The target is a 2,4'-dihydroxyacetophenone dioxygenase family protein from Streptomyces.

Target sequence: MVPPEIAVAAMPDDDRVWVPQAPNVWFRPLMFNTVTGQWCNLLKVTASGIVSRHRHPGVVFGYVVKGKWHYYEHDWVAEAGHFVYEPPGEIHTLAVPPDCDEMITFFNINGAMAYVDENGVQTGYEDTFTKIDMCRAHYEKVGLGGGYVDQFIR

Starting minibinder sequence: MKRYKIKLKHRGKTVYVDALRNDDGEFVDVTAIVSNEDEPPSTDDIARILVFPDFGTIVFNDGSAIDIYVKDGKIRVKNNEPRR

The two are predicted to dock like this:
């Protein structure tokens, strides 16, 4: 059986689609693959937002839609139009440069996110299933209904 | 070359930053030391320093950072502190 395709406006004119992840950090889900654990989302980070130090056990692909960002662990800056490939196992901390008000990046994440402290010890954990739960709670709270996320689940 | 010496508070500690910009206005070096009231200055809390042409970032072991940049012709600093 072939799962149905998805074709959606990734950034509709409805701010409720953006799910809070951390202060000044939101994600917009596009697809959750419950067979493989892969998911796709847009990530929005505004000034002072940080995605705290974490490890992905699988590969991450990114395409920068708007703005720019960098990892504290690397010496490059990703900006609109850039493709990013991240090998599995790397630890990274995502931040926006000081002259950037907002970035939006598409990410295809092929594993979990394990938040780690400065010694590499796991302090938090997120995967496709925890992200679905976050979406259900948020969409219920903001009036889209908890079932709004079901359209992205495969 | 222009050199900037900056003193600021970051997560309750005093940080001394020394930044160097070339004649084209690009950052070419950034160094920093951390001081506590009763201890000698050190670099032990600093994980790395990133230097880009338009800004510098001092990354601390706890995942926080200080950005150094220029806006409206003036040197600026910004604390970045994760909330996770």
């Amino acid at each position: 059986m072939v799962p149905p395709e998805i074709a959606v406006a990734a950034m509709p004119d409805d701010d409720r689609v953006w799910v809070p992840q951390a202060p000044n950090v939101w994600f917009r889900p596009l697809m959750f693959n419950t067979v493989t654990g892969q998911w796709c989302n847009l990530l929005k980070v505004t000034a002072s937002g940080i995605v705290s130090r974490h490890r992905h056990p699988g590969v991450v692909f990114g395409y920068v839609v708007k703005g720019k960002w960098h990892y504290y662990e690397h010496d490059w800056v990703a900006e609109a139009g850039h493709f990013v490939y991240e090998p599995p196992g790397e630890i990274h901390t995502l931040a926006v440069p000081p002259d950037c008000d907002e970035m939006i990046t598409f990410f295809n994440i092929n594993g979990a996110m394990a938040y780690v402290d400065e010694n590499g010890v796991q302090t938090g954990y997120e995967d496709t299933f925890t992200k679905i739960d976050m979406c259900r709670a948020h969409y219920e709270k903001v009036g889209l209904g908890g079932g709004y996320v079901d359209q992205f689940i495969r | 070359m222009k050199r900037y010496k900056i003193k600021l508070k970051h997560r309750g500690k005093t940080v001394y930053v020394d930044a160097l910009r070339n004649d084209d206005g690009e950052f070419v070096d950034v160094t920093a030391i951390v001081s506590n009231e009763d201890e000698p200055p050190s670099t032990d809390d600093i994980a790395r320093i990133l230097v880009f042409p338009d800004f510098g970032t001092i990354v601390f072991n706890d995942g926080s950072a200080i950005d150094i940049y220029v806006k409206d012709g003036k040197i600026r600093v910004k604390n970045n502190e994760p909330r996770r």

Every structure and binding effect we discuss is predicted by computation, and none is measured.

## S64I

We begin with binder S64, a strand residue with no stable target contact. The binder with S64I is predicted to underperform the start, which remains our working design. Isoleucine makes no lasting contact either, but binder N61 and K78 lose hydrogen bonds to target R53 and S48, so the cost may be indirect.

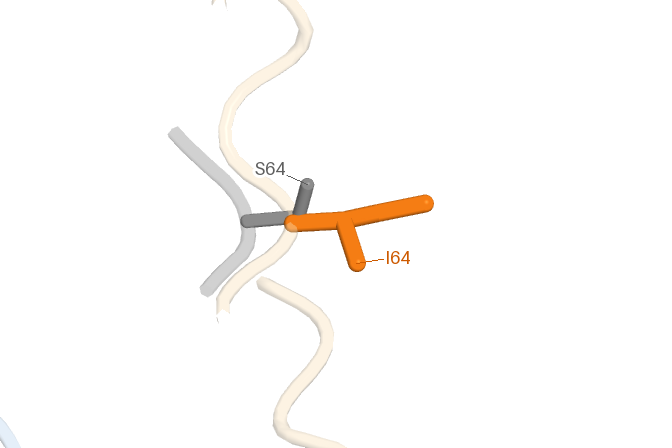
S64I has no target residue close enough to draw; in these close-ups the old side chain is gray, the new one orange and target residues blue. Here and below, any dashes link polar atoms that lie close in one sampled model; only those that persist from model to model count as bonds in the text.

## Y69M

Binder Y69 rests against target P98. What Y69M does to predicted binding is leave it about as is. Methionine keeps that contact and also reaches target D99, so a ring seems optional here. We keep tyrosine.

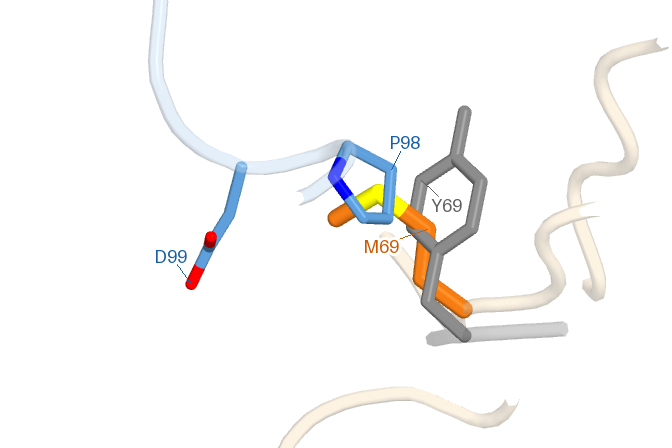
Y69M, with target P98 and D99.

## F60M/N80Q

Binder F60 grazes target R53, while binder N80 brushes target S48, I50 and Y72. Predicted affinity for F60M/N80Q stays about the same. Methionine makes no stable contact, and glutamine lies against target I50 and hydrogen-bonds to S48. Losses elsewhere may offset those gains, and we keep neither mutation.

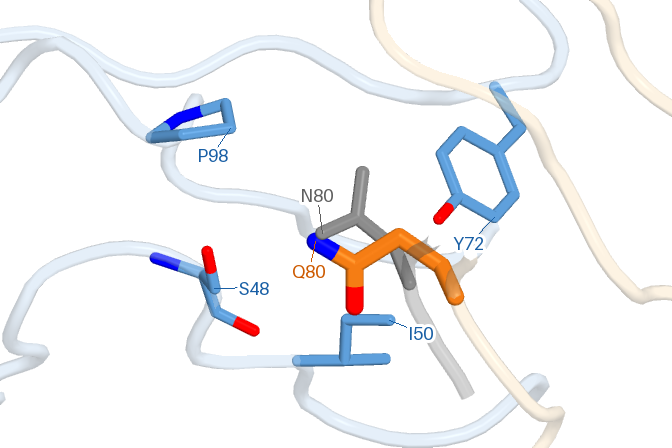
N80Q, with target S48, I50, Y72 and P98.

## D67Q

Binder D67 also touches target P98. When D67Q is introduced into the working design, predicted binding is weakened. Glutamine keeps the contact and adds a hydrogen bond to target H70, but the binder's hydrogen bonds to target R53 and S48 disappear. The new bond may not repay that disturbance, and aspartate stays.

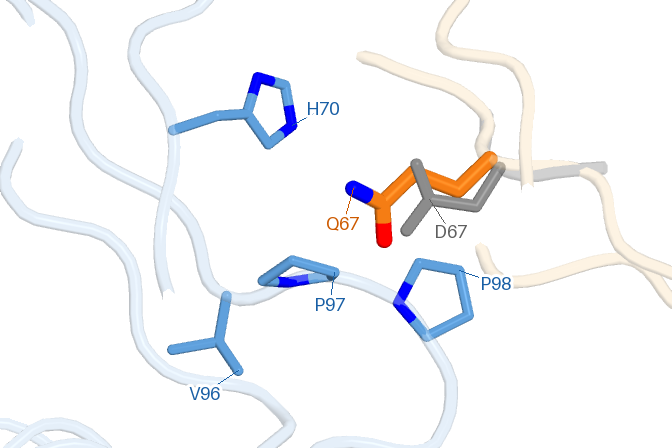
D67Q, with target H70, V96, P97 and P98.

## F55V

Binder F55 nestles among target H70, V77, P97 and P98. So here's the deal with F55V: it is predicted to bind far worse. The model cannot place this candidate reliably on the target. Valine is probably too small to cover the largely nonpolar patch, so we retain phenylalanine.

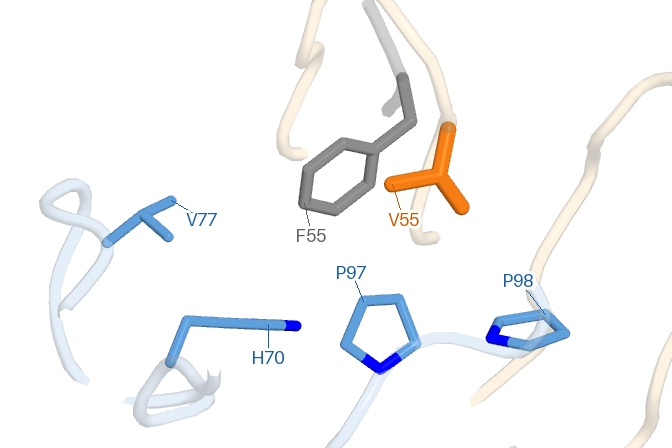
F55V, with target H70, V77, P97 and P98.

## F52M

Binder F52 lies across target D75, W76 and V77. The binder with F52M underperforms the working design in the prediction. Methionine holds on to D75 alone, suggesting that a broad, rigid ring covers this stretch better than a flexible chain. F52 stays.

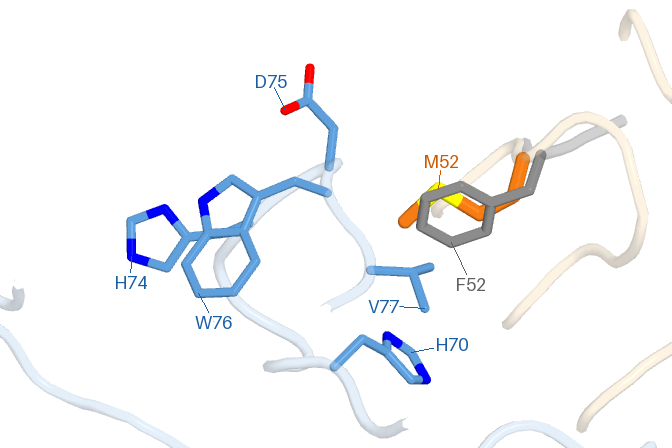
F52M, with target H70 and H74 through V77.

## K78M

Binder K78 leans on target S48 and hydrogen-bonds to it. What K78M does to modelled binding is weaken it. Methionine leaves S48 for target P98. It lacks lysine's amino group, and losing that hydrogen bond donor is a plausible cause. We keep lysine.

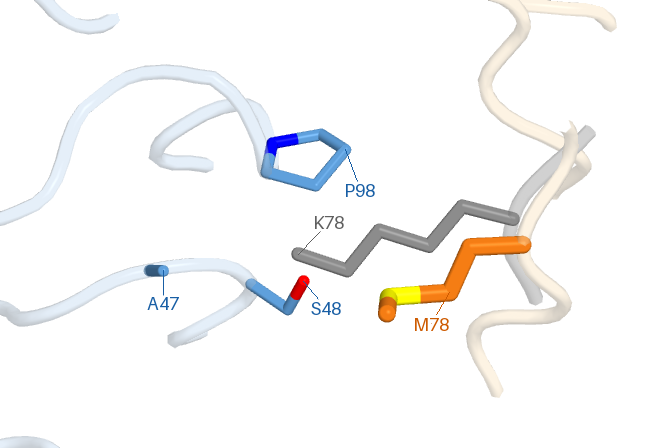
K78M, with target A47, S48 and P98.

## R48L/K78E

Binder R48 touches target E73 and hydrogen-bonds to its backbone, while binder K78 engages target S48. Predicted affinity for R48L/K78E goes down sharply, and no dependable binding arrangement emerges. Both positions lose a donor and a positive charge, which may matter against this acidic surface. We cannot divide the blame, and we discard both mutations.

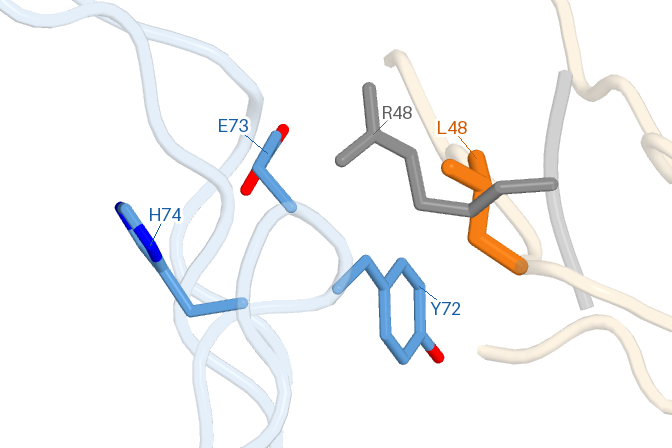
R48L, with target Y72, E73 and H74.

## L50W/V59P

Binder L50 and V59 both press against target Y72. When L50W/V59P is introduced, predicted binding is greatly weakened, and the binder's placement becomes uncertain. Tryptophan may crowd the site, and proline, lacking a backbone NH, may disturb the strand. Either could be responsible, and neither goes forward.

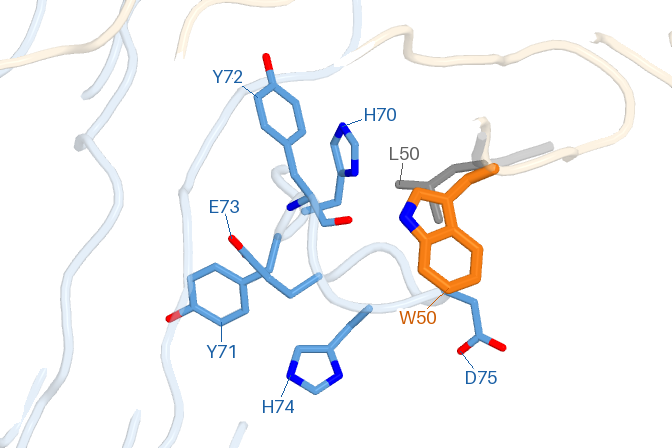
L50W, laid onto the earlier design's pose, with target H70 through D75.

## V59K

Now we change only binder V59, that neighbor of target Y72. Here's the deal with V59K: the prediction says it binds far worse, with no trustworthy position on the target. A long, charged side chain probably fits poorly where compact valine meets the aromatic ring. Valine stays.

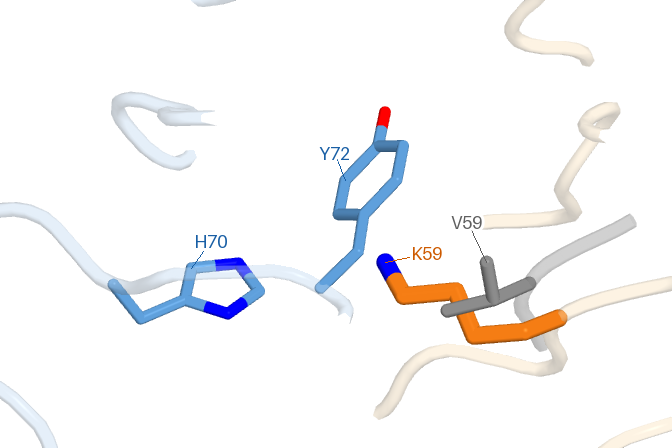
V59K, with target H70 and Y72.

## R83W

Binder R83, in the C-terminal tail, touches only target P23. The binder with R83W is predicted to outbind the working design. Tryptophan spreads over target A22, P23, S52 and Y115, and the residue hydrogen-bonds to S52 and the backbone of I50. An aromatic face likely suits this partly nonpolar patch better than a flexible, charged chain. R83W joins the working design.

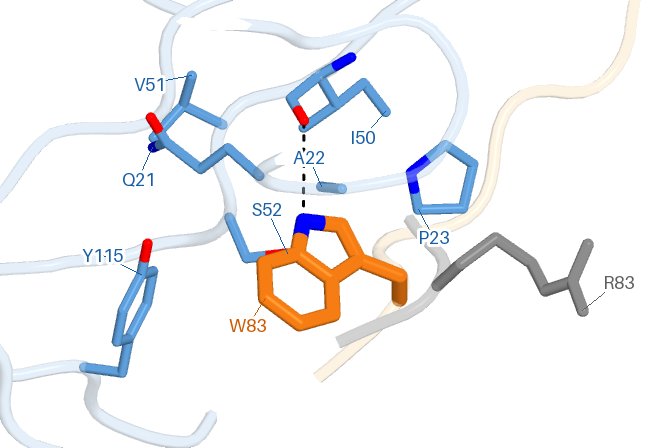
R83W, with target A22, P23, I50, S52 and Y115.

## L50Y/R84S

Binder L50 sits against target Y72. Binder R84 touches target Y115, forms a salt bridge with E126 and makes a backbone hydrogen bond to S52. What L50Y/R84S does to predicted binding is weaken it severely.

Tyrosine gains contacts with target H74 and D75 and hydrogen bonds to the backbone of Y72 and H74, but serine merely skims S52. Binder W83 also slips off target A22 and P23. Crowding at position 50, a loosened tail or both could explain the result, and we drop the pair.

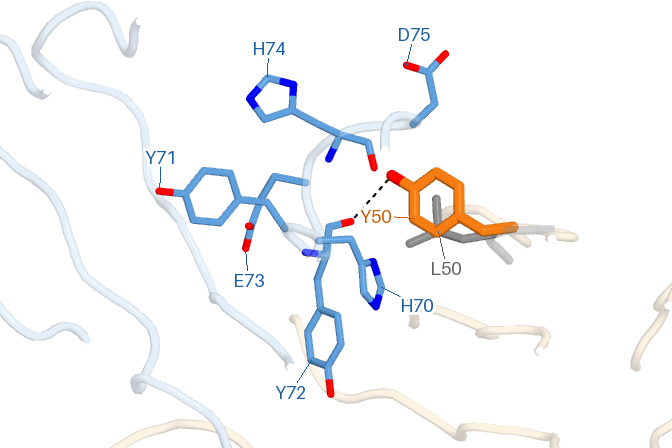
L50Y, with target H70 through D75.

## Y69F/W83Y

Binder Y69 touches target P98, and binder W83 covers the patch from target A22 and P23 to S52 and Y115. Predicted affinity for Y69F/W83Y is about unchanged. Phenylalanine still meets P98, while the new tyrosine keeps only A22 and P23. Unless the mutations offset each other, a ring over those residues may matter more than tryptophan's hydrogen bonds. We stay with Y69 and W83.

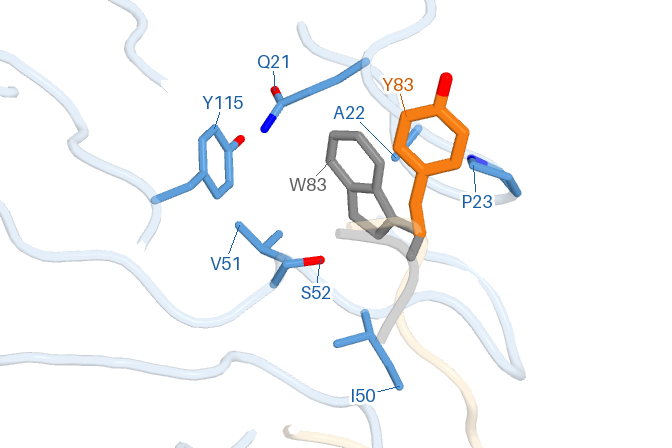
W83Y, with target A22, P23, I50, S52 and Y115.

## F55Y

We return to binder F55, currently against target H70, V77 and P97. When F55Y is introduced, computed binding is greatly weakened. Tyrosine hydrogen-bonds to H70 and touches P97 and P98, but loses V77. Accommodating the polar hydroxyl may shift the ring off its nonpolar seat, though the contacts hardly explain so large a drop. We reject the mutation.

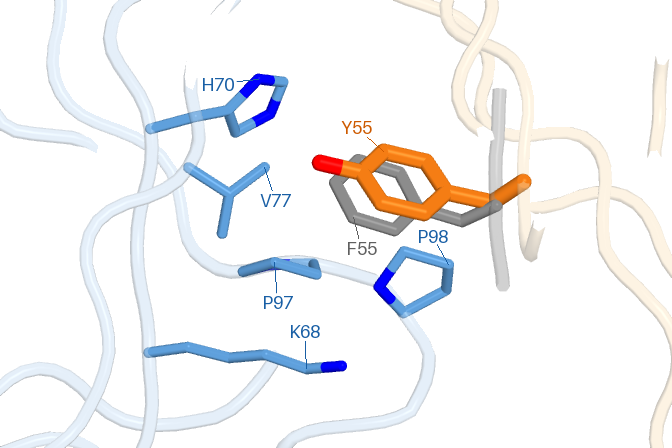
F55Y, with target H70, V77, P97 and P98.

## A65R/P82L

Binder A65 touches target Y72, and binder P82 only brushes target I50 and S52. The deal with A65R/P82L is that it is expected to bind worse. Arginine keeps Y72 and hydrogen-bonds to the backbone of target V96, while leucine makes only glancing contacts. Binder F55 loses target V77, and binder R48 loses its hydrogen bond to target E73. The added bulk may shift the interface, and we keep neither mutation.

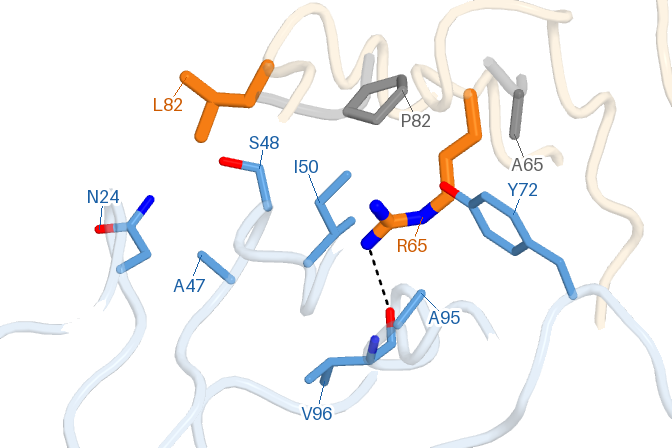
A65R/P82L, with target N24, S48, I50, Y72 and V96.

## D67Y

Back to binder D67, beside target P98. The binder with D67Y roughly matches the working design in predicted binding. Tyrosine lies against target H70, P97 and P98 and hydrogen-bonds to H70. As with glutamine, reaching that histidine brings no net benefit, and the contacts do not say why. Aspartate stays.

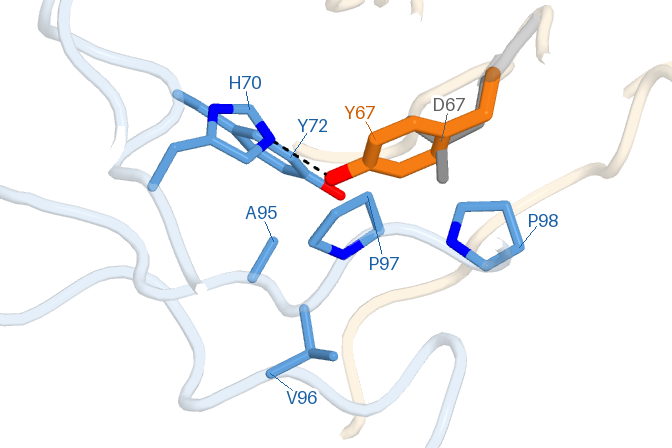
D67Y, with target H70, P97 and P98.

## D54T

Binder D54, in a loop, forms a salt bridge with target K68 but also sits near the negatively charged target D99. What D54T does to predicted binding is strengthen it. Threonine gives up the salt bridge and hydrogen-bonds to D99. Turning a repulsion into a favorable contact probably outweighs the lost ion pair. We carry D54T forward alongside R83W.

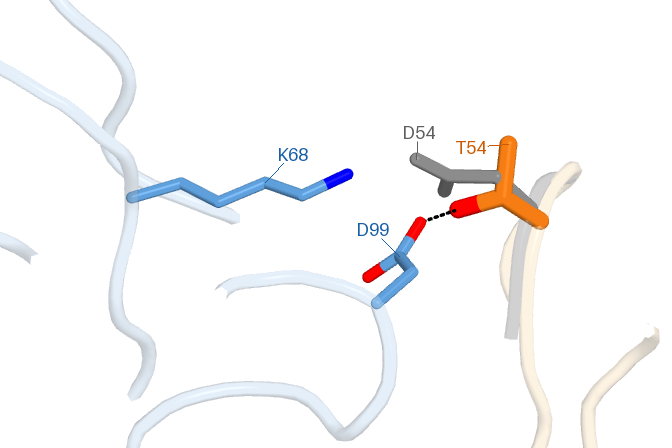
D54T, with target K68 and D99.

## P41A/F55W

Binder P41 is a loop residue without stable target contacts, and binder F55 sits among target H70, V77, P97 and P98. Predicted affinity for P41A/F55W goes up. Alanine stays out of the interface, while tryptophan meets the same residues as phenylalanine. Its larger ring may cover them more fully without tyrosine's protruding hydroxyl, but we cannot exclude a contribution from P41A. Both mutations enter the working design.

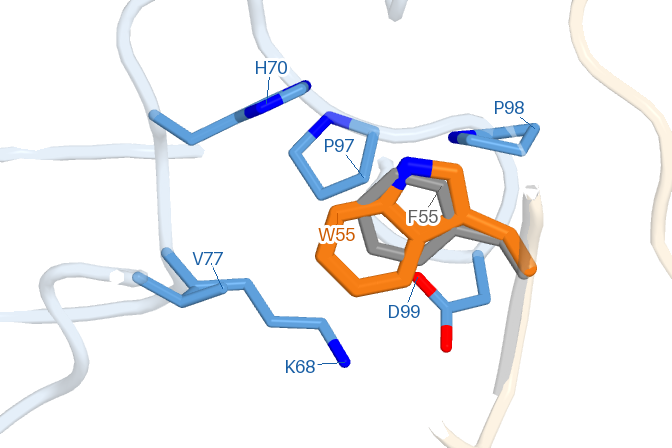
F55W, with target H70, V77, P97 and P98.

## S35A/V59P

Binder S35 has no lasting target contact, and binder V59 rests on target Y72. When S35A/V59P is introduced, predicted binding is weakened. Alanine remains out of contact and proline still touches Y72, but binder R48 loses a hydrogen bond to that residue's backbone, and binder F52 loses target H70. Proline may distort the strand, though its effect is not isolated. We keep neither mutation.

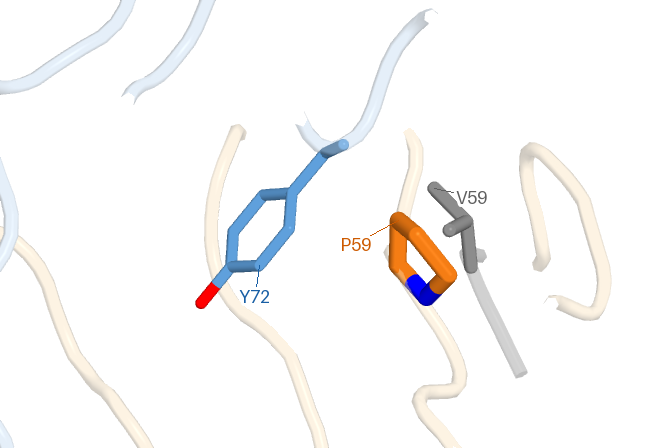
V59P, with target Y72.

## What this target wants

The best design overall is P41A/D54T/F55W/R83W. It is predicted to bind far better than the start, and its interface is modelled with confidence.

Final sequence: MKRYKIKLKHRGKTVYVDALRNDDGEFVDVTAIVSNEDEPASTDDIARILVFPTWGTIVFNDGSAIDIYVKDGKIRVKNNEPWR

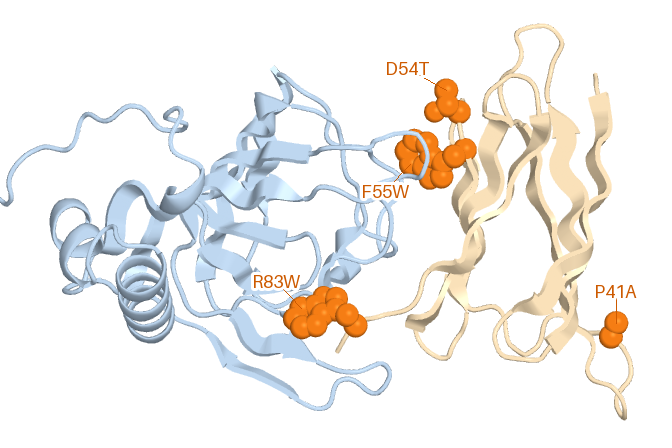
The whole final complex, with the target pale blue, the binder pale orange and side chains that differ from the start as orange spheres.

The predictions favor aromatic rings over the target's nonpolar patches. Binder position 55 suits phenylalanine or, apparently, tryptophan against target H70, V77, P97 and P98, while valine and tyrosine fare very poorly. Binder F52 covers the neighboring stretch better than methionine does. In the tail, position 83 favors tryptophan over target A22 and P23, and tyrosine may serve too.

Around target Y72, the predictions favor keeping the binder's compact, nonpolar L50, V59 and A65. Lysine at 59 is very costly. Candidates with proline there, or bulkier residues at 50 or 65, also lose ground, though always with a second mutation present.

Among the polar contacts, binder position 54 favors neutral threonine over an acid beside target D99, and binder K78 is worth keeping as a donor to target S48. Binder R48, by target E73, and R84, by target Y115, also look worth keeping, on evidence from paired mutations only. Near target P98, binder position 69 is tolerant, and position 67 accepts aspartate or tyrosine better than glutamine. Finally, the predictions argue against adding hydrogen bonds for their own sake: none of the mutations that form one with target H70 improves modelled binding.